# Nanobody design against the chaperone SycN

The target was the type III secretion chaperone SycN from Oceanospirillales.

Target sequence: MRDIVASAVADFARTMDVDNLELPENGDAICFAFDTAGQFFIEYDDLGLYLCLAREVPEYDAAEKAATAFQLCHYKNSRKYDTQMAIKDGNQMILLAYLAQDQVTGPEVEAVLQHLVQLHDRVQG

Starting nanobody (numbered sequentially, not by an antibody scheme): EVQLVESGGGLVQTGDSLRLSCAASGSDFSRLPIAWFRQAPGKQRELVARVNNKDLKVYADFAKVRFTISRDTAKQTVYLQMSSLRPEDTAVYYCAVDLSNPWYWGQGTQVTVSS

Predicted complex (target, then binder):
């Protein structure tokens, strides 16, 4: 199982010219810091991958943006990836999706990233 | 042939900041995938942060808040800015380049954080 996850993450990273990427042995997350998309976190467990995209939001705006994100995550057309949201430290909007082991491929990781980017973009307007 | 030179290590106190530098001689550093690793006594070498030829940055979990990797193309130098240093950050820090698996390493620079 770890070999399948590692291969998928390596394939994803290679499309962005990050070669020879190894996941931490202890299961800690790694973070891709994109200039526009945000901070993309990849973490695995025994059953699959957690994929998280974080962006800063101004603290004065966080409650309104969180309400919008909550509604978008519950909207009926959020069908392919079951997405959860959180606010961290009052100033970080976090969107999370999970891929089960049998869904984990490099293209699927990229598809989740694009999905999370699109949701973040809709929250920000 | 790439030669990597780390600098900027030293003895500092908890809470201090420190900037490590990695320079390469004899080549165009701007297109090299560069990383910082660290190795504490008795522990395995671990990734801290890396930057590819397109300025995409990847961080270990422990580094994502307190450390920043950056590249200065004009100076042909990659930096690791470390802030809010703690005793557990004590390690030899290595600059490395990924030329053809495995990584090509510098000699390292010692960072020691006292309480």
């Amino acid at each position: 199982m770890r070999d399948i996850v590692a291969s998928a993450v390596a394939d994803f990273a290679r499309t962005m010219d990050v070669d020879n990427l190894e996941l931490p042995e202890n299961g800690d997350a790694i973070c891709f810091a994109f200039d526009t998309a945000g901070q993309f976190f990849i973490e695995y467990d025994d059953l699959g991958l957690y994929l998280c995209l974080a962006r800063e939001v101004p603290e004065y705006d966080a409650a309104e943006k969180a309400a919008t994100a909550f509604q978008l995550c519950h909207y009926k057309n959020s069908r392919k990836y079951d997405t959860q949201m959180a606010i961290k430290d009052g100033n970080q909007m976090i969107l999370l999706a999970y891929l089960a082991q049998d869904q984990v491929t490099g293209p699927e990781v990229e598809a989740v990233l694009q999905h999370l980017v699109q949701l973040h973009d809709r929250v920000q307007g | 042939e790439v030669q990597l030179v780390e600098s900027g290590g030293g003895l500092v106190q908890t809470g201090d900041s420190l900037r490590l530098s990695c320079a390469a001689s004899g080549s165009d550093f701007s297109r090299l995938p560069i990383a910082w690793f660290r190795q504490a006594p008795g522990k395995q070498r671990e990734l801290v942060a890396r930057v590819n030829n397109k300025d995409l940055k990847v961080y270990a979990d422990f580094a994502k808040v307190r450390f920043t990797i950056s590249r200065d193309t004009a100076k042909q130098t990659v930096y690791l800015q470390m802030s809010s240093l703690r005793p557990e950050d004590t390690a030899v820090y290595y600059c490395a380049v990924d030329l053809s698996n495995p990584w090509y390493w510098g000699q390292g620079t010692q960072v020691t954080v006292s309480s």

All structures here were computed, and every effect on binding comes from a calculated interface score rather than an experiment.

## Candidate 1

With F29A, V58I, N101R and P102R, predicted binding was improved. In CDR2, Val58 had rested against the target's Val18 and Phe32; the larger Ile58 also reached Leu21, plausibly filling this hydrophobic patch better. In CDR3, Asn101 had only grazed the target's Asn20, whereas Arg101 hydrogen-bonded to it through the backbone, despite lying near the target's like-charged Arg14. Arg102 newly brushed Asn20, and CDR1 position 29 made no lasting contact before or after.

The binder's Arg50 also traded its contact with Val18 for a hydrogen bond to the Asn20 backbone. No single change could be credited, and all four were carried into the current lead.

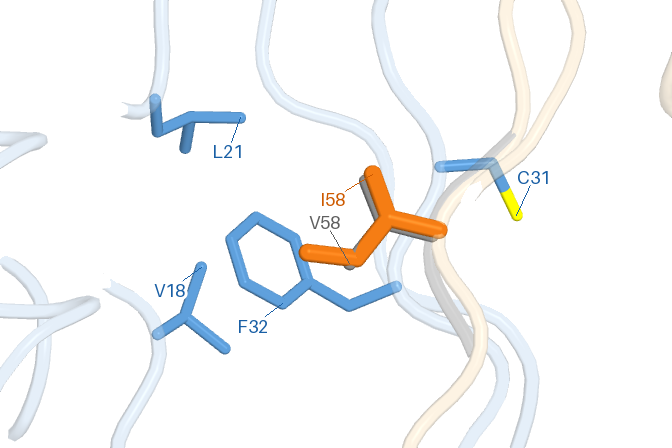
V58I, with the old side chain gray, the new one orange, and target residues Val18, Leu21, Cys31 and Phe32 blue. Only one of the repeated predictions is pictured each time, with dashes for its possible hydrogen bonds; some don't hold up in repeat predictions, and the text doesn't count them.

## Candidate 2

K54H and I58G made the modelled interaction much weaker, and the nanobody could not be placed reliably. In the current lead, Lys54 formed a salt bridge with the target's Asp17, which a shorter, mostly neutral histidine would struggle to keep. Glycine removed the side chain that covered the target's Val18, Leu21 and Phe32. Either loss could have been responsible.

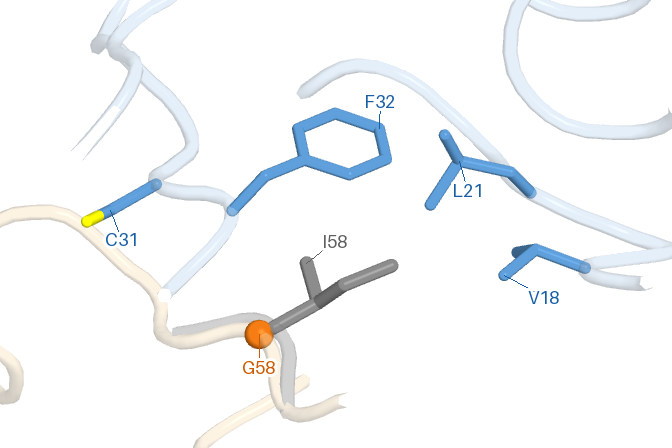
I58G overlaid on the earlier pose, with target Val18, Leu21 and Phe32.

## Candidate 3

The pair N53H and D98Y was far inferior by the score and gave no trustworthy complex. Asn53 in CDR2 had barely reached the target's Asp17, while Asp98 in CDR3 lay against its Asn20. A bulky tyrosine may have crowded that polar loop, though the histidine could also have contributed.

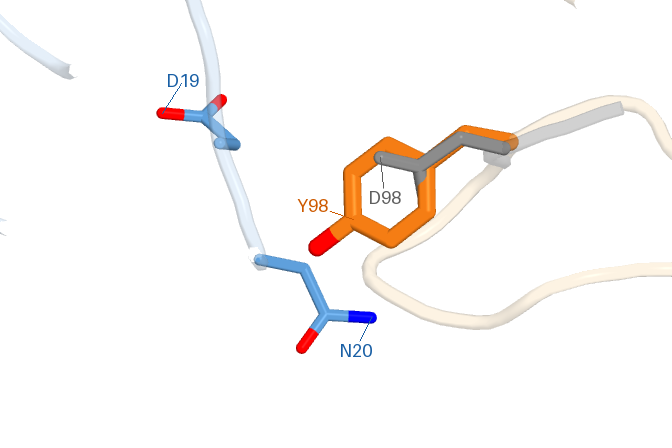
D98Y beside target Asp19 and Asn20.

## Candidate 4

After R50Y, N52D, K54R and Y59F, all in CDR2, computed binding went down sharply. Tyr50 leaned on the target's Val18 but lacked the hydrogen bonds Arg50 had made to the backbone of Asp19 and Asn20. Asn52 had bonded to the backbone of the target's Met16 and Asp17 and touched Val18; Asp52 held no stable contact, probably because a carboxylate cannot donate hydrogen bonds and would be repelled by Asp17. Arg54 only skimmed Asp17, without the salt bridge.

Phe59 preserved Tyr59's backbone bond to the target's Cys31 and its contact with Ala33, making it the least obvious cause. Elsewhere, the binder's Leu56 lost the target's Met16, and its Asp55 came close to the target's like-charged Asp35.

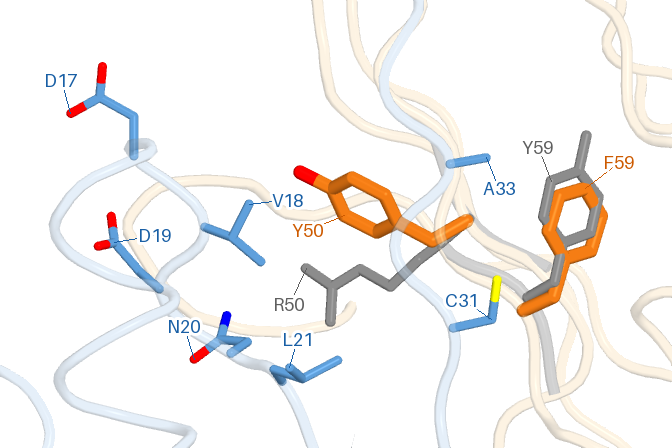
Y59F and R50Y, with target Val18, Asp19, Asn20, Cys31 and Ala33.

## Candidate 5

Predicted affinity was much lower with Y59D and R102K, and the binding position was left uncertain. Tyr59 had paired with the target's strand at Cys31 and laid its side chain on Ala33. Aspartate favors strands less and offers little nonpolar surface, so it seemed a likelier cause than the conservative change at Arg102, which had hardly met the target's Asn20.

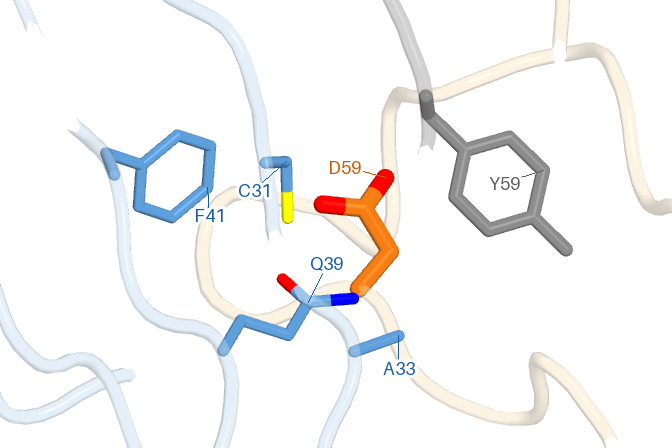
Y59D overlaid on the earlier pose, with target Cys31, Ala33, Gln39 and Phe41.

## Candidate 6

N52Y together with K57F greatly reduced predicted binding, with no dependable placement. A tyrosine ring was unlikely to fit where the small Asn52 amide bonded to the backbone of the target's Met16 and Asp17. Lys57 bonded to the target's Ala33 through the main chain, which phenylalanine could in principle also do, so suspicion fell more on position 52.

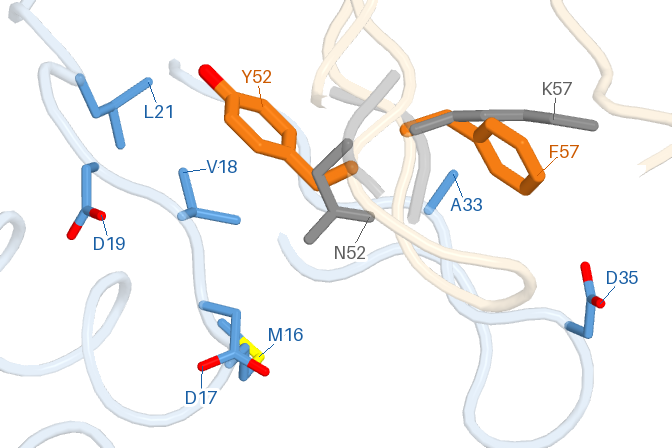
N52Y and K57F, with target Met16, Asp17, Val18 and Ala33.

## Candidate 7

This candidate combined N52I, D98E, R101S and W103Y and was far inferior by the score. Its docking was too uncertain to read contacts from. Isoleucine had no polar group to replace Asn52's hydrogen bonds. The other changes altered CDR3 residues that met the target's Asn20, lengthening one side chain and shrinking the others, so both loops may have been disturbed.

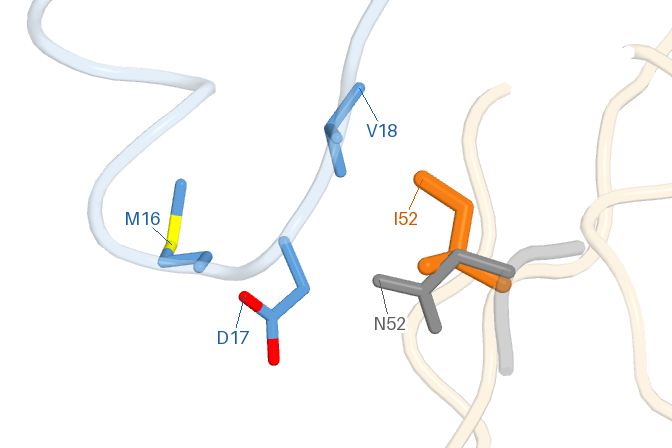
N52I overlaid on the earlier pose, with target Met16, Asp17 and Val18.

## Candidate 8

With R50I, L56N, Y59R and R101E, the modelled interaction became much weaker and no credible complex emerged. Ile50 could not donate Arg50's hydrogen bonds. Asn56 put a polar amide where leucine had nestled against the target's hydrophobic Met16 and Phe34, and Arg59 replaced the ring over its Ala33. Glu101 might have complemented the target's Arg14, but any such benefit was hidden.

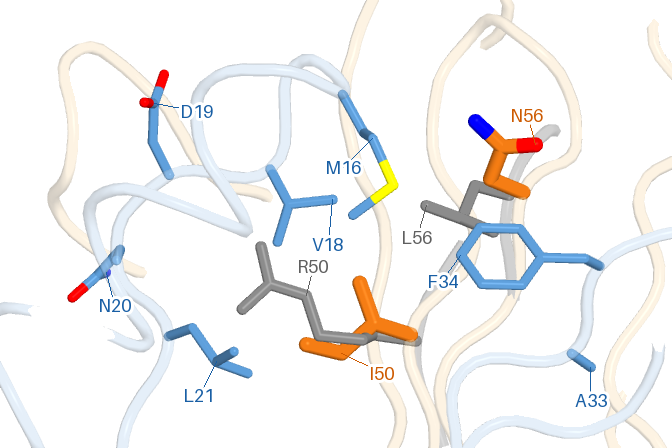
R50I and L56N overlaid on the earlier pose, with target Met16, Asp19, Asn20 and Phe34.

## Candidate 9

R50Q and S100D sent computed binding up. Gln50 kept the hydrogen bond to the backbone of the target's Asn20 but gave up the one to Asp19. CDR3 position 100 had no persistent contact as either serine or aspartate.

The new contacts appeared elsewhere: the binder's framework Phe37 met the target's Glu22, its Asn52 settled against Asp17, and its Arg101 reached Asp19. The shorter glutamine may have let the surfaces sit closer, although an indirect effect of Asp100 could not be excluded. Both changes were kept, and this candidate became the current lead.

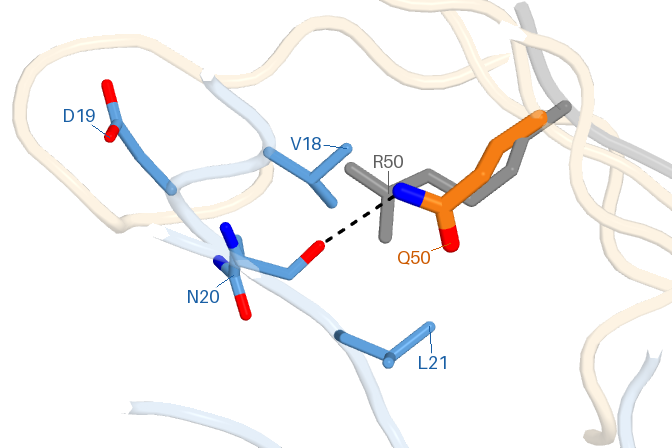
R50Q beside target Val18, Asp19, Asn20 and Leu21.

## Candidate 10

N52T, I58L, Y59G and R102K gave a much lower predicted affinity and no reliable binding arrangement. Threonine was polar but perhaps too short to reproduce Asn52's hydrogen bonds. Ile58 now contacted the target's Val18, Leu21, Ile30 and Phe32, and leucine offered similar chemistry in a different shape. Gly59 removed the ring and probably loosened the strand pairing, while Lys102 was a mild change at the periphery.

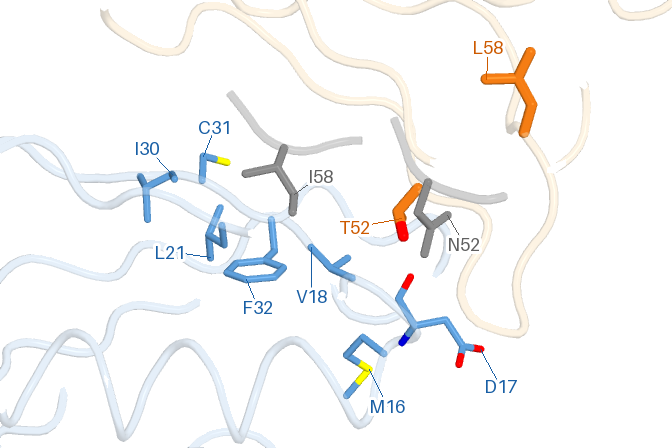
I58L and N52T overlaid on the earlier pose, with target Met16, Asp17, Val18, Leu21, Ile30 and Phe32.

## Candidate 11

Predicted binding was reduced by Q50R and N53S. Arg50 regained its hydrogen bond to the backbone of the target's Asp19, and Ser53 lost asparagine's faint contact with Asp17. Meanwhile the binder's Phe37, Asn52 and Asp98 lost their close fit against the target's Glu22, Asp17 and Asn20, respectively.

With Asp100 still present, this supported the idea that Gln50 allowed a snugger fit worth more than an extra hydrogen bond. The accompanying N53S kept that from being a clean test.

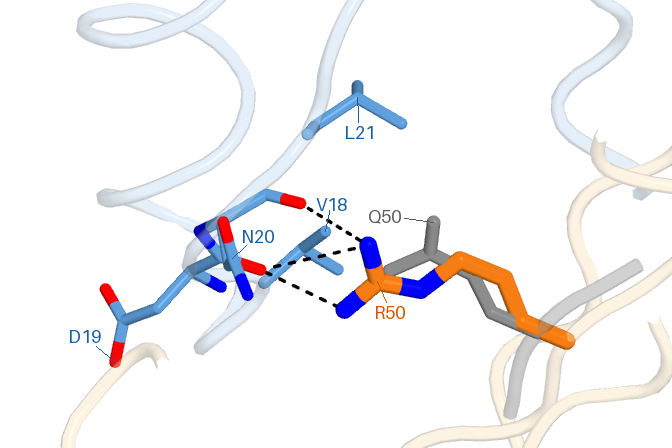
Q50R beside target Val18, Asp19, Asn20 and Leu21.

## Candidate 12

When N52K, Y59V, D98E and R102L were combined, computed binding went down steeply and the complex was poorly defined. Lys52 might have been attracted to the target's Asp17, but was probably too long for asparagine's backbone contacts. Val59 offered less surface to the target's Ala33, and Glu98 retained a negative charge near its Asp19. Leu102 replaced a residue with only marginal contact.

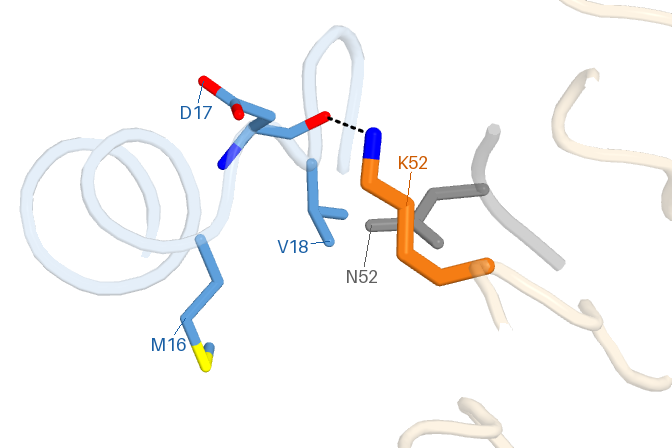
N52K beside target Met16, Asp17 and Val18.

## Candidate 13

I58T with Y59D left the modelled interaction far weaker, without a convincing placement. Threonine kept isoleucine's branching but brought a hydroxyl to the target's hydrophobic patch, while aspartate replaced the neighboring ring with a charge. Together they probably stripped too much nonpolar surface from the stretch that paired with the target's strand.

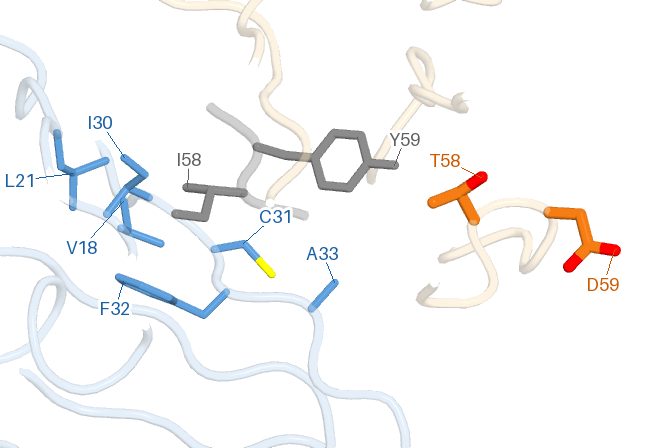
I58T and Y59D overlaid on the earlier pose, with target Val18, Leu21, Ile30, Cys31, Phe32 and Ala33.

## Candidate 14

The changes L56E, Y59F, D98S and W103L proved far inferior by the score, and the docking was unresolved. Glu56 brought a charge to the site facing the target's Met16 and Phe34. Leu103 lacked the indole with which tryptophan had both covered and hydrogen-bonded to the target's Asn20. Ser98 removed a possible repulsion with the target's Asp19, and Phe59 kept a ring, but neither could be judged separately.

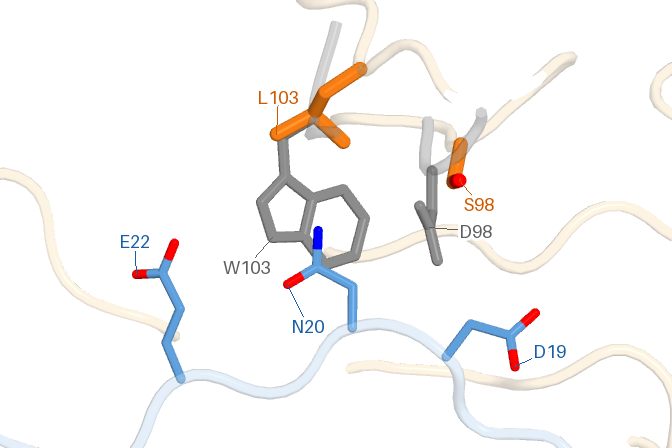
W103L and D98S overlaid on the earlier pose, with target Asp19, Asn20 and Glu22.

## Candidate 15

With K57H and R101N, predicted affinity was lower. His57 retained the main-chain bond to the target's Ala33. Asn101 kept the backbone hydrogen bond with the target's Asn20 but lost arginine's contacts with Arg14 and Asp19. The binder's Gln50 and Trp103 also lost their hydrogen bonds to Asn20, and its Asn52 fitted less closely against Asp17. Arginine's reach therefore seemed to outweigh its like charge with Arg14, though His57 may have shared responsibility.

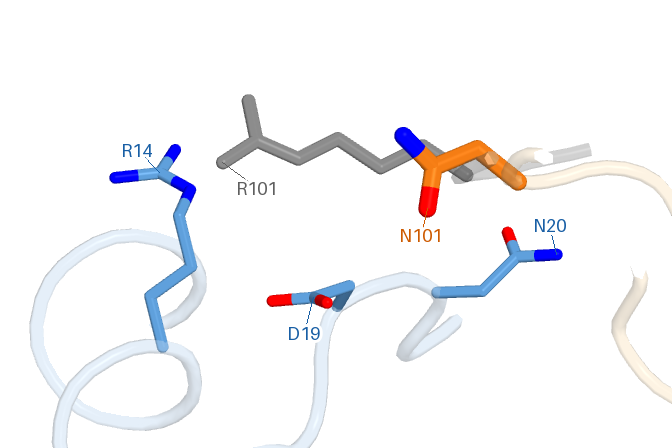
R101N beside target Arg14, Asp19 and Asn20.

## Candidate 16

L56A, Y59D, R101I and W103F reduced predicted binding severely, leaving no well-supported complex. Alanine was probably too small to span the target's Met16 and Phe34, and Asp59 again removed the ring over its Ala33. In CDR3, Ile101 lacked arginine's length and charge near the target's Asp19, and Phe103 could not donate tryptophan's hydrogen bond to Asn20.

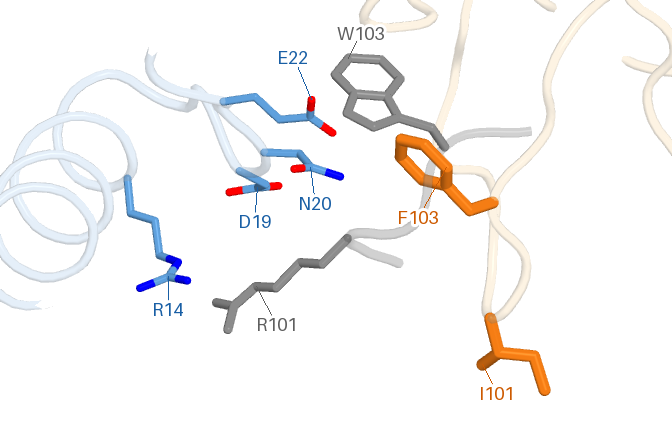
R101I and W103F overlaid on the earlier pose, with target Arg14, Asp19, Asn20 and Glu22.

## Candidate 17

For K54T, Y59F, D98R and W103H, computed binding went far down, and the nanobody's position was uncertain. Thr54 could not form the salt bridge with the target's Asp17, and His103 offered less surface to its Asn20. Arg98 might have complemented the target's Asp19 but could equally have crowded the loop. Phe59 was again the most conservative change.

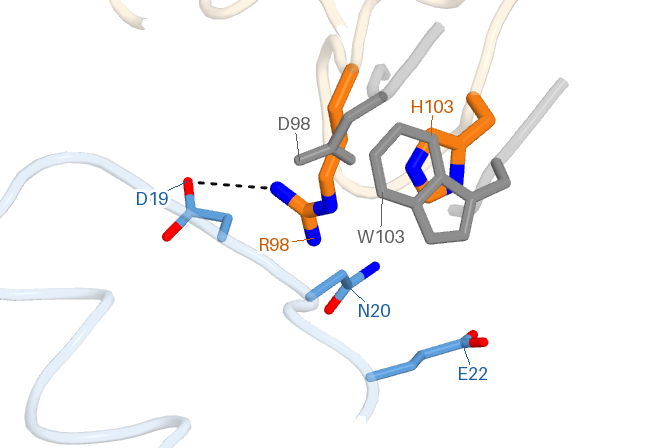
D98R and W103H beside target Asp19, Asn20 and Glu22.

## Final design and the target's preferences

Candidate 9 was the best design, carrying F29A, R50Q, V58I, S100D, N101R and P102R. Its predicted binding was much improved over the start, and its interface was modelled with confidence.

Final sequence: EVQLVESGGGLVQTGDSLRLSCAASGSDASRLPIAWFRQAPGKQRELVAQVNNKDLKIYADFAKVRFTISRDTAKQTVYLQMSSLRPEDTAVYYCAVDLDRRWYWGQGTQVTVSS

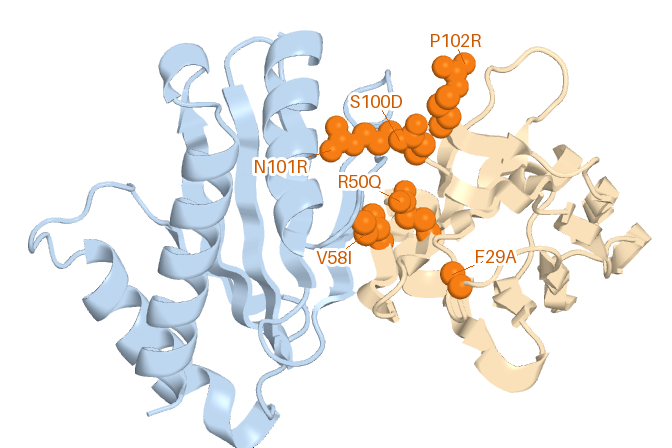
The final complex, with the target pale blue, the binder pale orange and side chains that differ from the start as orange spheres.

The predictions favored a binder that paired with the target's strand while gripping the nearby loop. Because changes always came in groups, individual preferences remained inferences.

Along the strand, the binder's Lys57, Tyr59 and framework Asp61 made main-chain bonds to the target's Ala33, Cys31 and adjoining Ala29, with framework Lys64 against Cys31 and Phe41. The favored side chains here were hydrophobic: Leu56 for the target's Met16 and Phe34, Ile58 for its Val18, Leu21, Ile30 and Phe32, and Tyr59 over its Ala33.

Around the loop, the predictions favored well-sized polar residues on the binder: Asn52 for the Met16 and Asp17 backbone, Lys54 for the Asp17 charge, and Gln50, Asp98, Arg101 and Trp103 around the target's Asn20. The binder's Phe37 added contact with the target's Glu22.

They argued against replacing the binder's Asn52, making positions 56, 58 or 59 small or polar, removing the Lys54 salt bridge, or shrinking Arg101 and Trp103.